Scientist: The target is the antitoxin Xre/MbcA/ParS toxin-binding domain-containing protein from the Stenotrophomonas maltophilia group.

Target sequence: MSMRIVGIDSALAGPALRSFSQIANAWSLSIVEQGAVLGQPEDVVLALAQTGVVEGLQQEALERISYVLGIYRALHTIFPNRTQADGWIRRPNNARLFNGAPALALMCSGSVDDLAAIREYLEAEGRLDAQSPAIDGPDQTEMH

Starting binder sequence: NDDSDYIKAARRALRKAMKRLKKIKKKAKKSKEEDEDVEEEIEELLRYARIVAEMLRYFLFLDD

Co-folded model of the target and the binder:
């Protein structure tokens, strides 16, 4: 077994966890939803919410957090209005990835690959928004 | 300011990962062998570097 994960700098893990907690609050995620996103049991999530510190957090949990950070950043780049950016994950979305469900449903699937797919989707949408003159088009209604 | 401390930590973690990757690459070149263990170690370090880079981009985004 490799020892590379043991060397994760705690000075980095702490800020990442605090940032996740701040985003979870901004998105009004329940403890159950946070557990699904992090791939962690409810008691771990409750400890995080109470203390902001969770010892021994696995690299996969940090990877999941990294995608959440990227999703949040992308949304707040695409949507200058904070309410629109923070509300996006609950809006039904007809894009093929979401098949009419809100992105939050996919974020809570338990799959780290689903988080990565959402992050990639938003990066692609950001590139299209940079080329498009307005958000009022048909793609905008799907991003709603 | 408080936010600069975790930006520094993220940069440090990324530099550390890149330094280790250079050492692994140098070691593999010295042995002159293709090795599945070396490839797995490189992939693991790249995965870690992507995680840290995403965190760094987020911290810099907050800073502006």
């Amino acid at each position: 077994m490799s020892m590379r994960i043991v060397g994760i700098d705690s000075a980095l893990a702490g800020p990442a966890l605090r940032s996740f907690s701040q985003i979870a609050n901004a998105w009004s995620l329940s403890i159950v939803e946070q557990g699904a996103v992090l791939g962690q049991p409810e008691d771990v999530v409750l400890a995080l919410a109470q203390t902001g510190v969770v010892e021994g957090l696995q690299q996969e949990a940090l990877e999941r957090i990294s995608y959440v950070l990227g999703i949040y950043r992308a949304l707040h780049t695409i949507f200058p209005n904070r309410t629109q950016a923070d509300g996006w994950i609950r809006r039904p979305n007809n894009a093929r990835l979401f098949n009419g469900a809100p992105a939050l449903a996919l974020m809570c699937s338990g799959s780290v690959d689903d988080l990565a797919a959402i992050r990639e989707y938003l990066e692609a949408e950001g590139r299209l928004d940079a080329q498009s003159p307005a958000i009022d088009g048909p793609d905008q209604t799907e991003m709603h | 300011n408080d936010d600069s401390d975790y930006i520094k930590a993220a940069r440090r973690a990324l530099r550390k990962a890149m330094k280790r990757l250079k050492k692994i690459k140098k070691k593999a070149k010295k042995s002159k062998e293709e090795d599945e263990d070396v490839e797995e170690e490189i992939e693991e370090l790249l995965r870690y570097a992507r995680i840290v880079a995403e965190m760094l981009r987020y911290f810099l985004f907050l800073d502006d």

Colleague: All structures and binding effects here come from computation rather than measurement.

Scientist: Would Ile51Val/Phe59Ile/Phe61His hurt how this binder sticks to the target?

Colleague: Yes, it's predicted to hurt badly. In the parent sequence, binder Ile51 rests against target Glu63 and Ser66, Phe59 against target Pro15, and Phe61 against target Arg73 and His76. The replacements are smaller or more polar, which may weaken all those patches, but the candidate has no reliable placement to inspect.

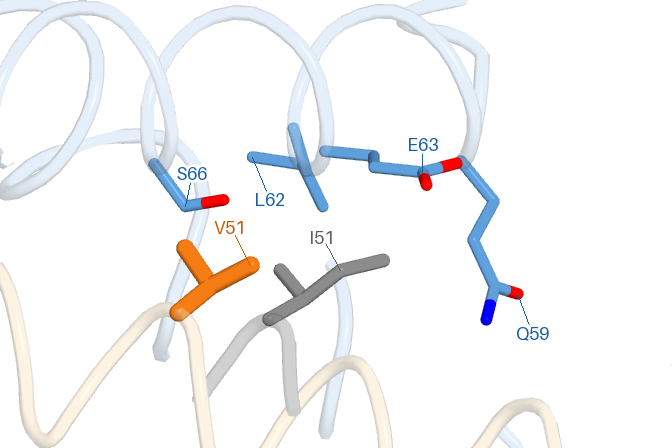
Ile51Val near target Gln59, Leu62, Glu63 and Ser66, with the old side chain gray, the new one orange and target residues blue. These views use one predicted model apiece and draw its polar contacts as dashes; the text goes by what most predictions agree on, which may be fewer bonds.

Scientist: Does Met55Asn/Tyr58Leu enhance binding?

Colleague: No, it sharply reduces predicted binding, leaving the docking uncertain. Binder Met55 sits among target Leu12, Ala16 and Leu62, while Tyr58 reaches target Ser19, Ile23, Leu69 and Tyr72. Asparagine probably suits that greasy surface poorly, and leucine lacks the ring's breadth.

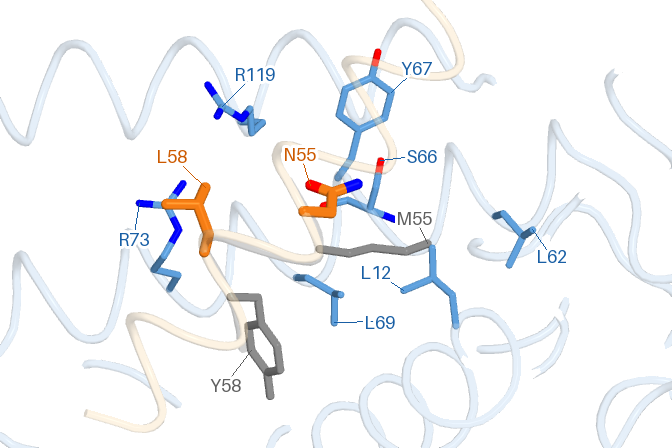
Met55Asn/Tyr58Leu overlaid on the parent sequence's pose, near target Leu12, Leu62, Ser66 and Leu69.

Scientist: What's the expected outcome of Glu44Trp/Ile51Glu/Met55Leu?

Colleague: Likely much impaired, with no dependable binding geometry. Binder Glu44 only grazes the target, but Ile51 and Met55 are central. Glutamate at 51 could bring a negative charge beside target Glu63, a plausible cost, though the changes can't be separated.

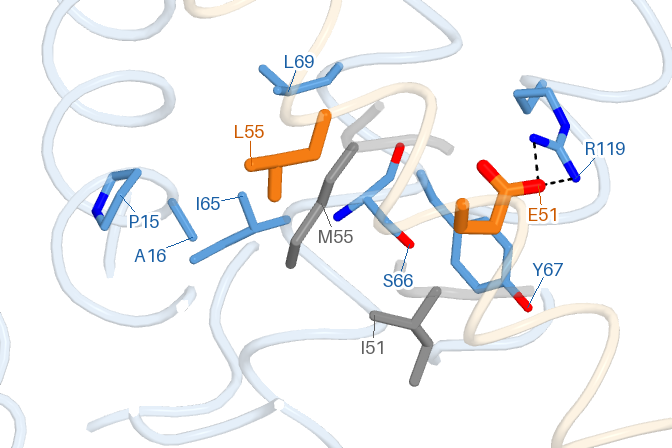
Met55Leu and Ile51Glu near target Ala16, Ile65, Ser66 and Leu69.

Scientist: Would Tyr58Phe/Phe59Trp weaken the interaction?

Colleague: No, it should help, actually. Binder Phe58 keeps the tyrosine's contacts with target Ser19, Ile23, Leu69 and Tyr72, so the hydroxyl looks dispensable. Trp59 extends from target Pro15 to Leu12 and Ala16, and hydrogen-bonds to Ser19. A larger ring with a hydrogen-bond donor seems to suit this patch, although either change could supply the gain. This candidate becomes the parent sequence.

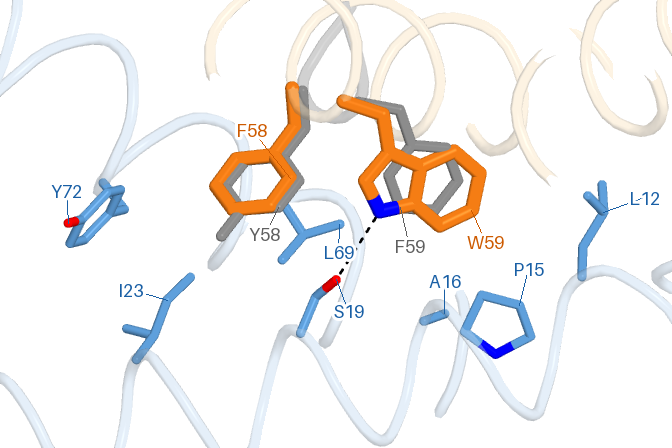
Tyr58Phe/Phe59Trp with target Leu12, Pro15, Ala16, Ser19, Ile23, Leu69 and Tyr72.

Scientist: Does Arg47Lys/Tyr48Asn/Ile51Tyr strengthen binding?

Colleague: No, predicted binding falls steeply. Binder Lys47 loses the arginine's contact with target Glu63. Asn48 still meets target Ile8 but leaves Gly7, and hydrogen-bonds to Gln59. Tyr51 hydrogen-bonds to target Glu63 while giving up Ser66. The new polar bonds apparently don't repay the altered packing.

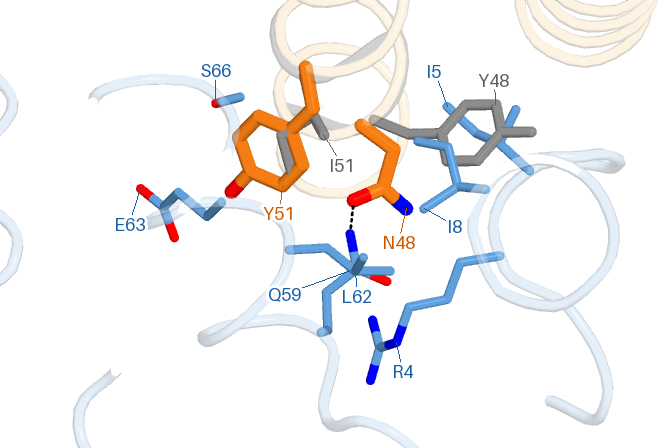
Ile51Tyr and Tyr48Asn near target Ile8, Gln59, Glu63 and Ser66.

Scientist: How should Glu54Asp/Met55Ile compare with the parent sequence?

Colleague: Likely far weaker, and it can't be positioned with confidence. Binder Glu54 forms salt bridges with target Arg73 and Arg119, and Met55 touches target Ala16 and Leu69. Aspartate has less reach, while isoleucine branches near the backbone and is less adaptable than methionine. Either could spoil the fit.

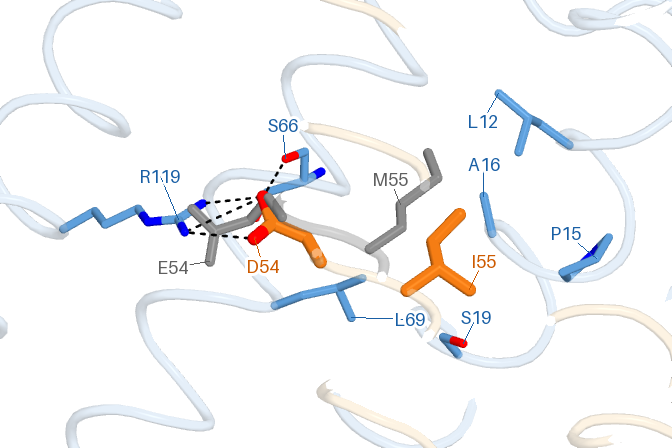
Glu54Asp/Met55Ile near target Ala16, Ser66, Leu69 and Arg119.

Scientist: Would Ala13Gly/Phe61Asn hurt binding?

Colleague: Yes, it's predicted to hurt considerably. Binder Phe61 lies against target Arg73 and His76, whose flat groups suit an aromatic partner, and Asn61 holds neither. Gly13 loses a faint contact with target Leu12 and may loosen the binder's first helix. Binder Val52 also slips off that leucine.

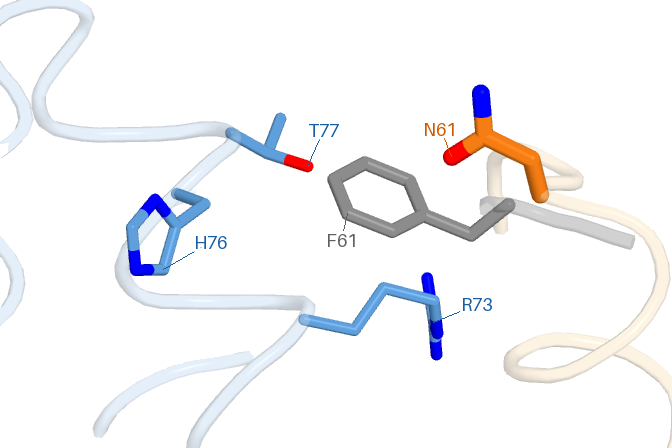
Phe61Asn near target Arg73, His76 and Thr77.

Scientist: Is binding enhanced by Glu44Asp/Phe58Ala/Phe61Leu?

Colleague: No, it's expected to be greatly reduced, and no trustworthy pose emerges. Binder Glu44 merely brushes target Gln59, so the lost rings are likelier causes. Ala58 is too small to fill the space by target Ile23, Leu69 and Tyr72, and Leu61 offers no flat face to target Arg73 and His76.

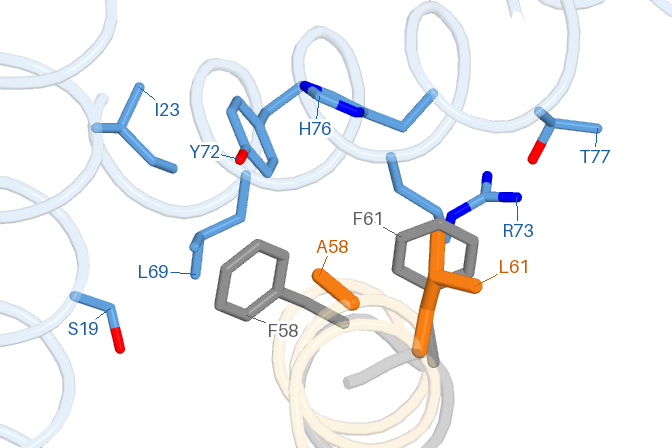
Phe58Ala and Phe61Leu with target Ile23, Leu69, Tyr72, Arg73 and His76.

Scientist: What's the forecast for Ala9Tyr/Ala10Met/Phe58Tyr?

Colleague: Likely much impaired. Binder Tyr9 presses against target Ala11 and Pro15, whereas Met10, like the alanine, hardly reaches target Leu12. Tyr58 keeps the same neighbors as phenylalanine. The binder shifts, and its Val52 leaves target Leu12. Since the starting binder accommodates Tyr58, I suspect the added bulk on the first helix, but that isn't isolated.

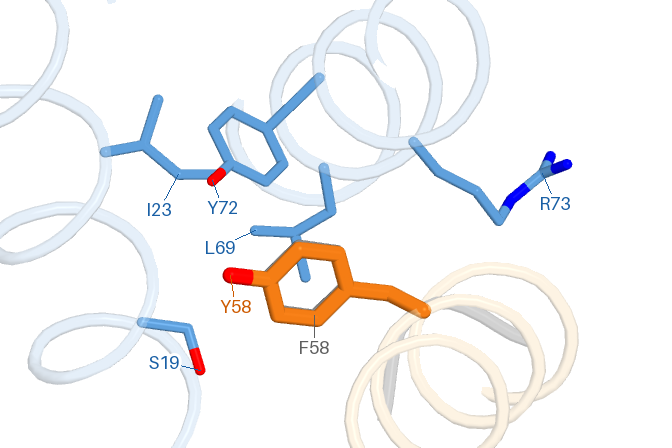
Phe58Tyr among target Ser19, Ile23, Leu69, Tyr72 and Arg73.

Scientist: Would Tyr6Asn/Lys23Glu/Glu54Arg loosen the binder's hold?

Colleague: No, it's predicted to help. Binder Asn6 still touches target Pro15, and position 23 stays out of the interface. Arg54 gives up the salt bridges to target Arg73 and Arg119, but hydrogen-bonds to Ser66 and lies along Tyr67 and Arg119. Binder Ile51 also trades target Ser66 for Gln59 and Leu62. Arginine's long chain and polar tip may outweigh the repulsion from target Arg119, though the other changes could contribute. This is now the parent sequence.

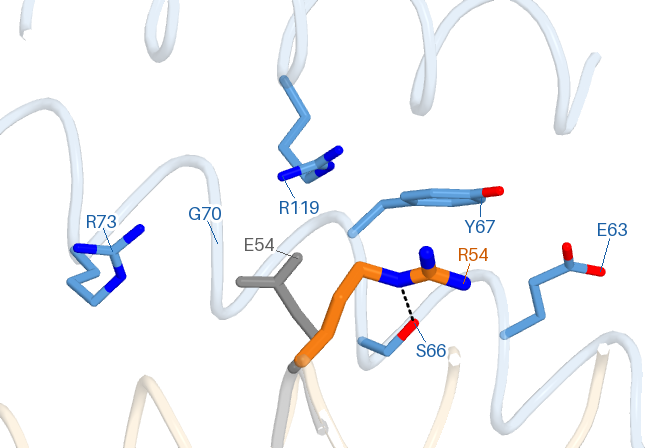
Glu54Arg with target Ser66, Tyr67, Gly70, Arg73 and Arg119.

Scientist: Does Asp2Glu/Arg12Lys/Arg20Leu improve binding?

Colleague: No, predicted binding is essentially unaltered. Binder Glu2 gains a salt bridge to target Arg18, while positions 12 and 20 have no lasting target contact before or after. An exposed ion pair near a chain end may be worth little. The parent sequence stays.

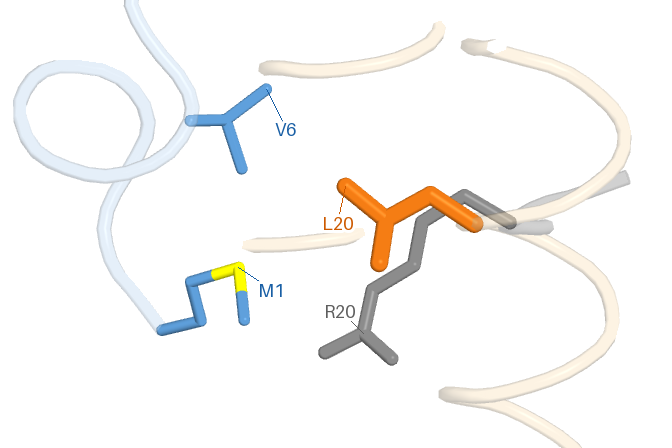
Arg20Leu with target Met1 and Val6.

Scientist: What do you expect from Ser31Leu/Tyr48Leu?

Colleague: Binding is likely impaired. Binder Leu48 keeps the tyrosine's contact with target Ile8 and adds Ile5, a reasonable hydrophobic match. Position 31 doesn't engage the target with either side chain. The contacts don't explain the decline.

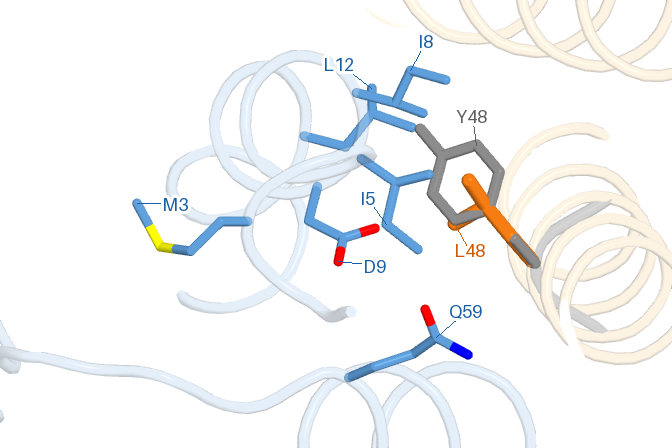
Tyr48Leu near target Met3, Ile5, Ile8 and Leu12.

Scientist: Would Lys19Ala/Tyr48Leu be harmful?

Colleague: No, likely no real effect, so it isn't adopted. Binder position 19 remains clear of the target, and Leu48 again replaces tyrosine against target Ile8. Leucine therefore seems acceptable here, which hints that the previous loss involves Ser31Leu, perhaps through the binder's own fold.

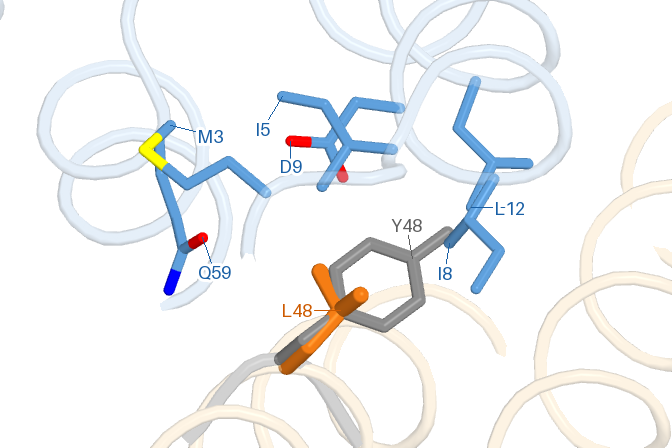
Tyr48Leu with target Ile5, Ile8, Asp9 and Gln59.

Scientist: Does Val52Ile/Arg57Glu enhance binding?

Colleague: No, it greatly reduces predicted binding. Binder Ile52 touches target Leu12 just as valine does. Glu57 replaces the arginine's repulsion from target Arg73 and Arg119 with a salt bridge to Arg73, but it also lies near target Glu123. That new repulsion, or crowding from isoleucine, might be responsible. Pairing one charge can mismatch another.

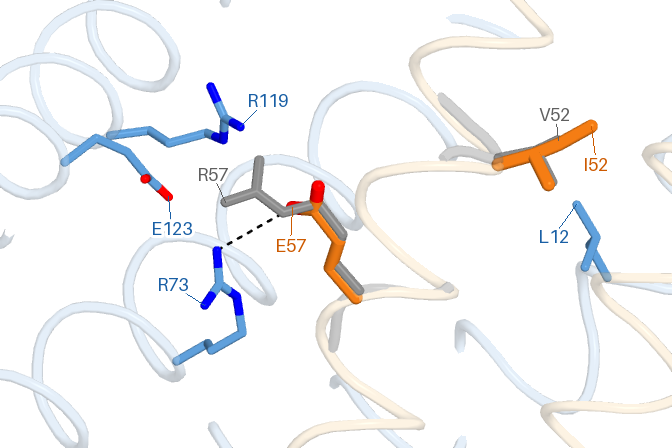
Arg57Glu and Val52Ile with target Leu12, Arg73, Arg119 and Glu123.

Scientist: Where would Arg20Leu/Leu46Lys/Trp59Phe stand?

Colleague: Likely comparable to the parent sequence, which stays. Binder Leu20 just skims target Val6, and position 46 remains outside the interface. Phe59 retains target Pro15 but loses Leu12 and the hydrogen bond to Ser19. So that bond doesn't look essential, and we shouldn't credit the earlier gain to tryptophan alone.

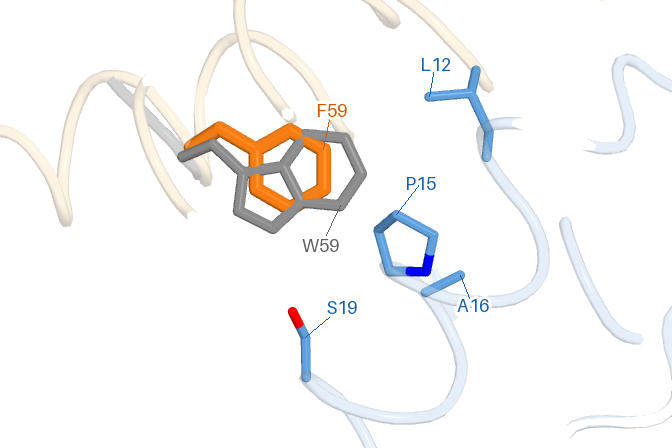
Trp59Phe beside target Leu12, Pro15, Ala16 and Ser19.

Scientist: Would Asp2Glu/Glu44Thr hurt binding?

Colleague: No, it should make little difference, and it isn't kept. Binder Glu2 again pairs with target Arg18. Thr44 exchanges glancing contacts with target Met3 and Gln59 for a closer one with Ile5, which binder Leu45 also meets. These additions at the rim seem to bring little benefit.

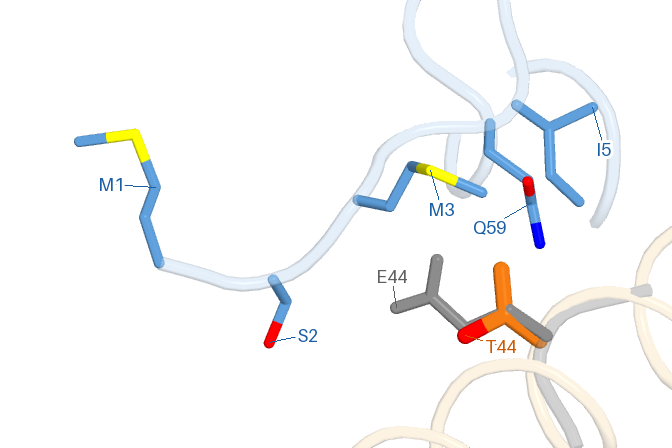
Glu44Thr near target Met3, Ile5 and Gln59.

Scientist: Does Arg47Asp/Phe61Leu make it bind better?

Colleague: No, it's predicted to bind far worse. Binder Asp47 loses the arginine's light contact with target Glu63 and puts a negative charge in that area. Leu61 still touches target Arg73, with a backbone hydrogen bond too, but loses His76. Binder Met55 also leaves target Leu12. Losing the ring fits the earlier results at 61, although it always comes with other changes.

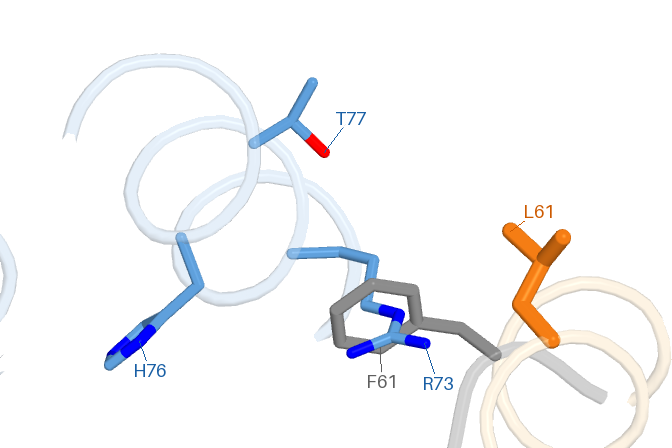
Phe61Leu beside target Arg73, His76 and Thr77.

Scientist: What's the expected result of Ala10Met/Arg54Ile?

Colleague: Likely severely impaired. Binder Ile54 still meets target Ser66, Tyr67 and Arg119 and removes the repulsion, but cannot hydrogen-bond to Ser66. Met10 settles against target Leu12 as binder Val52 and Met55 lose it, and Met55 also leaves target Leu69. Either the missing polar tip or displacement by Met10 could explain the drop.

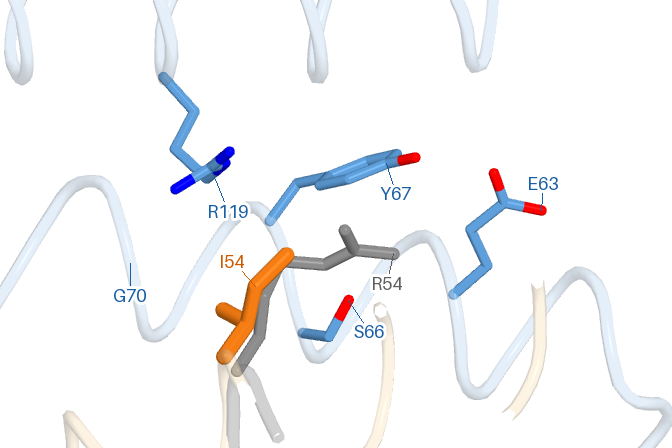
Arg54Ile with target Glu63, Ser66, Tyr67, Gly70 and Arg119.

Scientist: Would Tyr48Leu/Phe61Trp set binding back?

Colleague: No, likely no real effect, so the parent sequence stands. Binder Leu48 holds target Ile8 and adds Ile5. Trp61 preserves the contacts with target Arg73 and His76 and reaches Tyr72, while binder Phe58 loses target Ser19. A larger aromatic ring appears tolerated at 61 without a clear advantage.

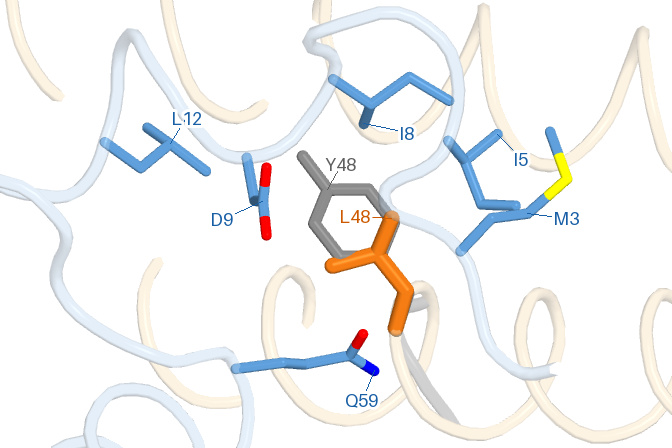
Tyr48Leu near target Met3, Ile5, Ile8 and Gln59.

Scientist: Which design is best overall?

Colleague: The one carrying Tyr6Asn/Lys23Glu/Glu54Arg/Tyr58Phe/Phe59Trp. It has a confidently modelled interface and is predicted to bind far better than the starting binder.

Final sequence: NDDSDNIKAARRALRKAMKRLKEIKKKAKKSKEEDEDVEEEIEELLRYARIVARMLRFWLFLDD

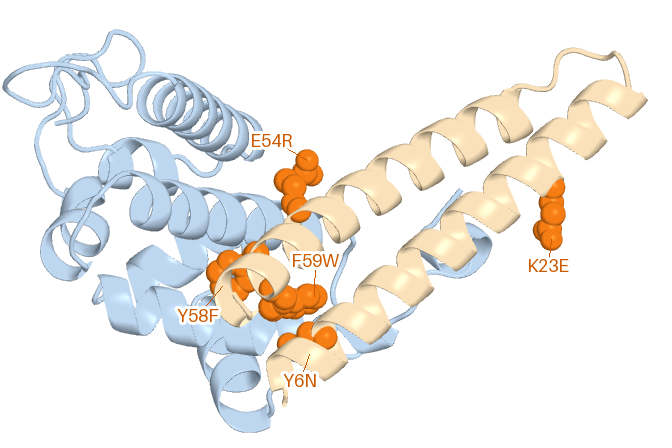
The final complex, with the target pale blue, the binder pale orange and side chains that differ from the start as orange spheres.

Scientist: What does this target want from a binder?

Colleague: The predictions favor an interface carried by the binder's second helix, with aromatic rings near its end. They favor phenylalanine at 58 against target Ile23, Leu69 and Tyr72, tryptophan or phenylalanine at 59 over target Pro15, and either of those at 61 against target Arg73 and His76. Hydrophobic side chains continue the surface: tyrosine or leucine at 48 by target Ile8, isoleucine at 51 by target Leu62, and Val52 and flexible Met55 by target Leu12. Position 54 seems to suit a long side chain with a polar tip, with arginine reaching target Ser66 in the best design.

Since changes come in groups, the cautions are inferences. The predictions disfavor candidates that lose the rings at 58 or 61, replace Ile51 or Met55, put aspartate or isoleucine at 54, enlarge Ala9 or Ala10, or make Arg47 or Arg57 acidic. Extra salt bridges and contacts at the rim bring no expected gain, so preserving the central packing comes first.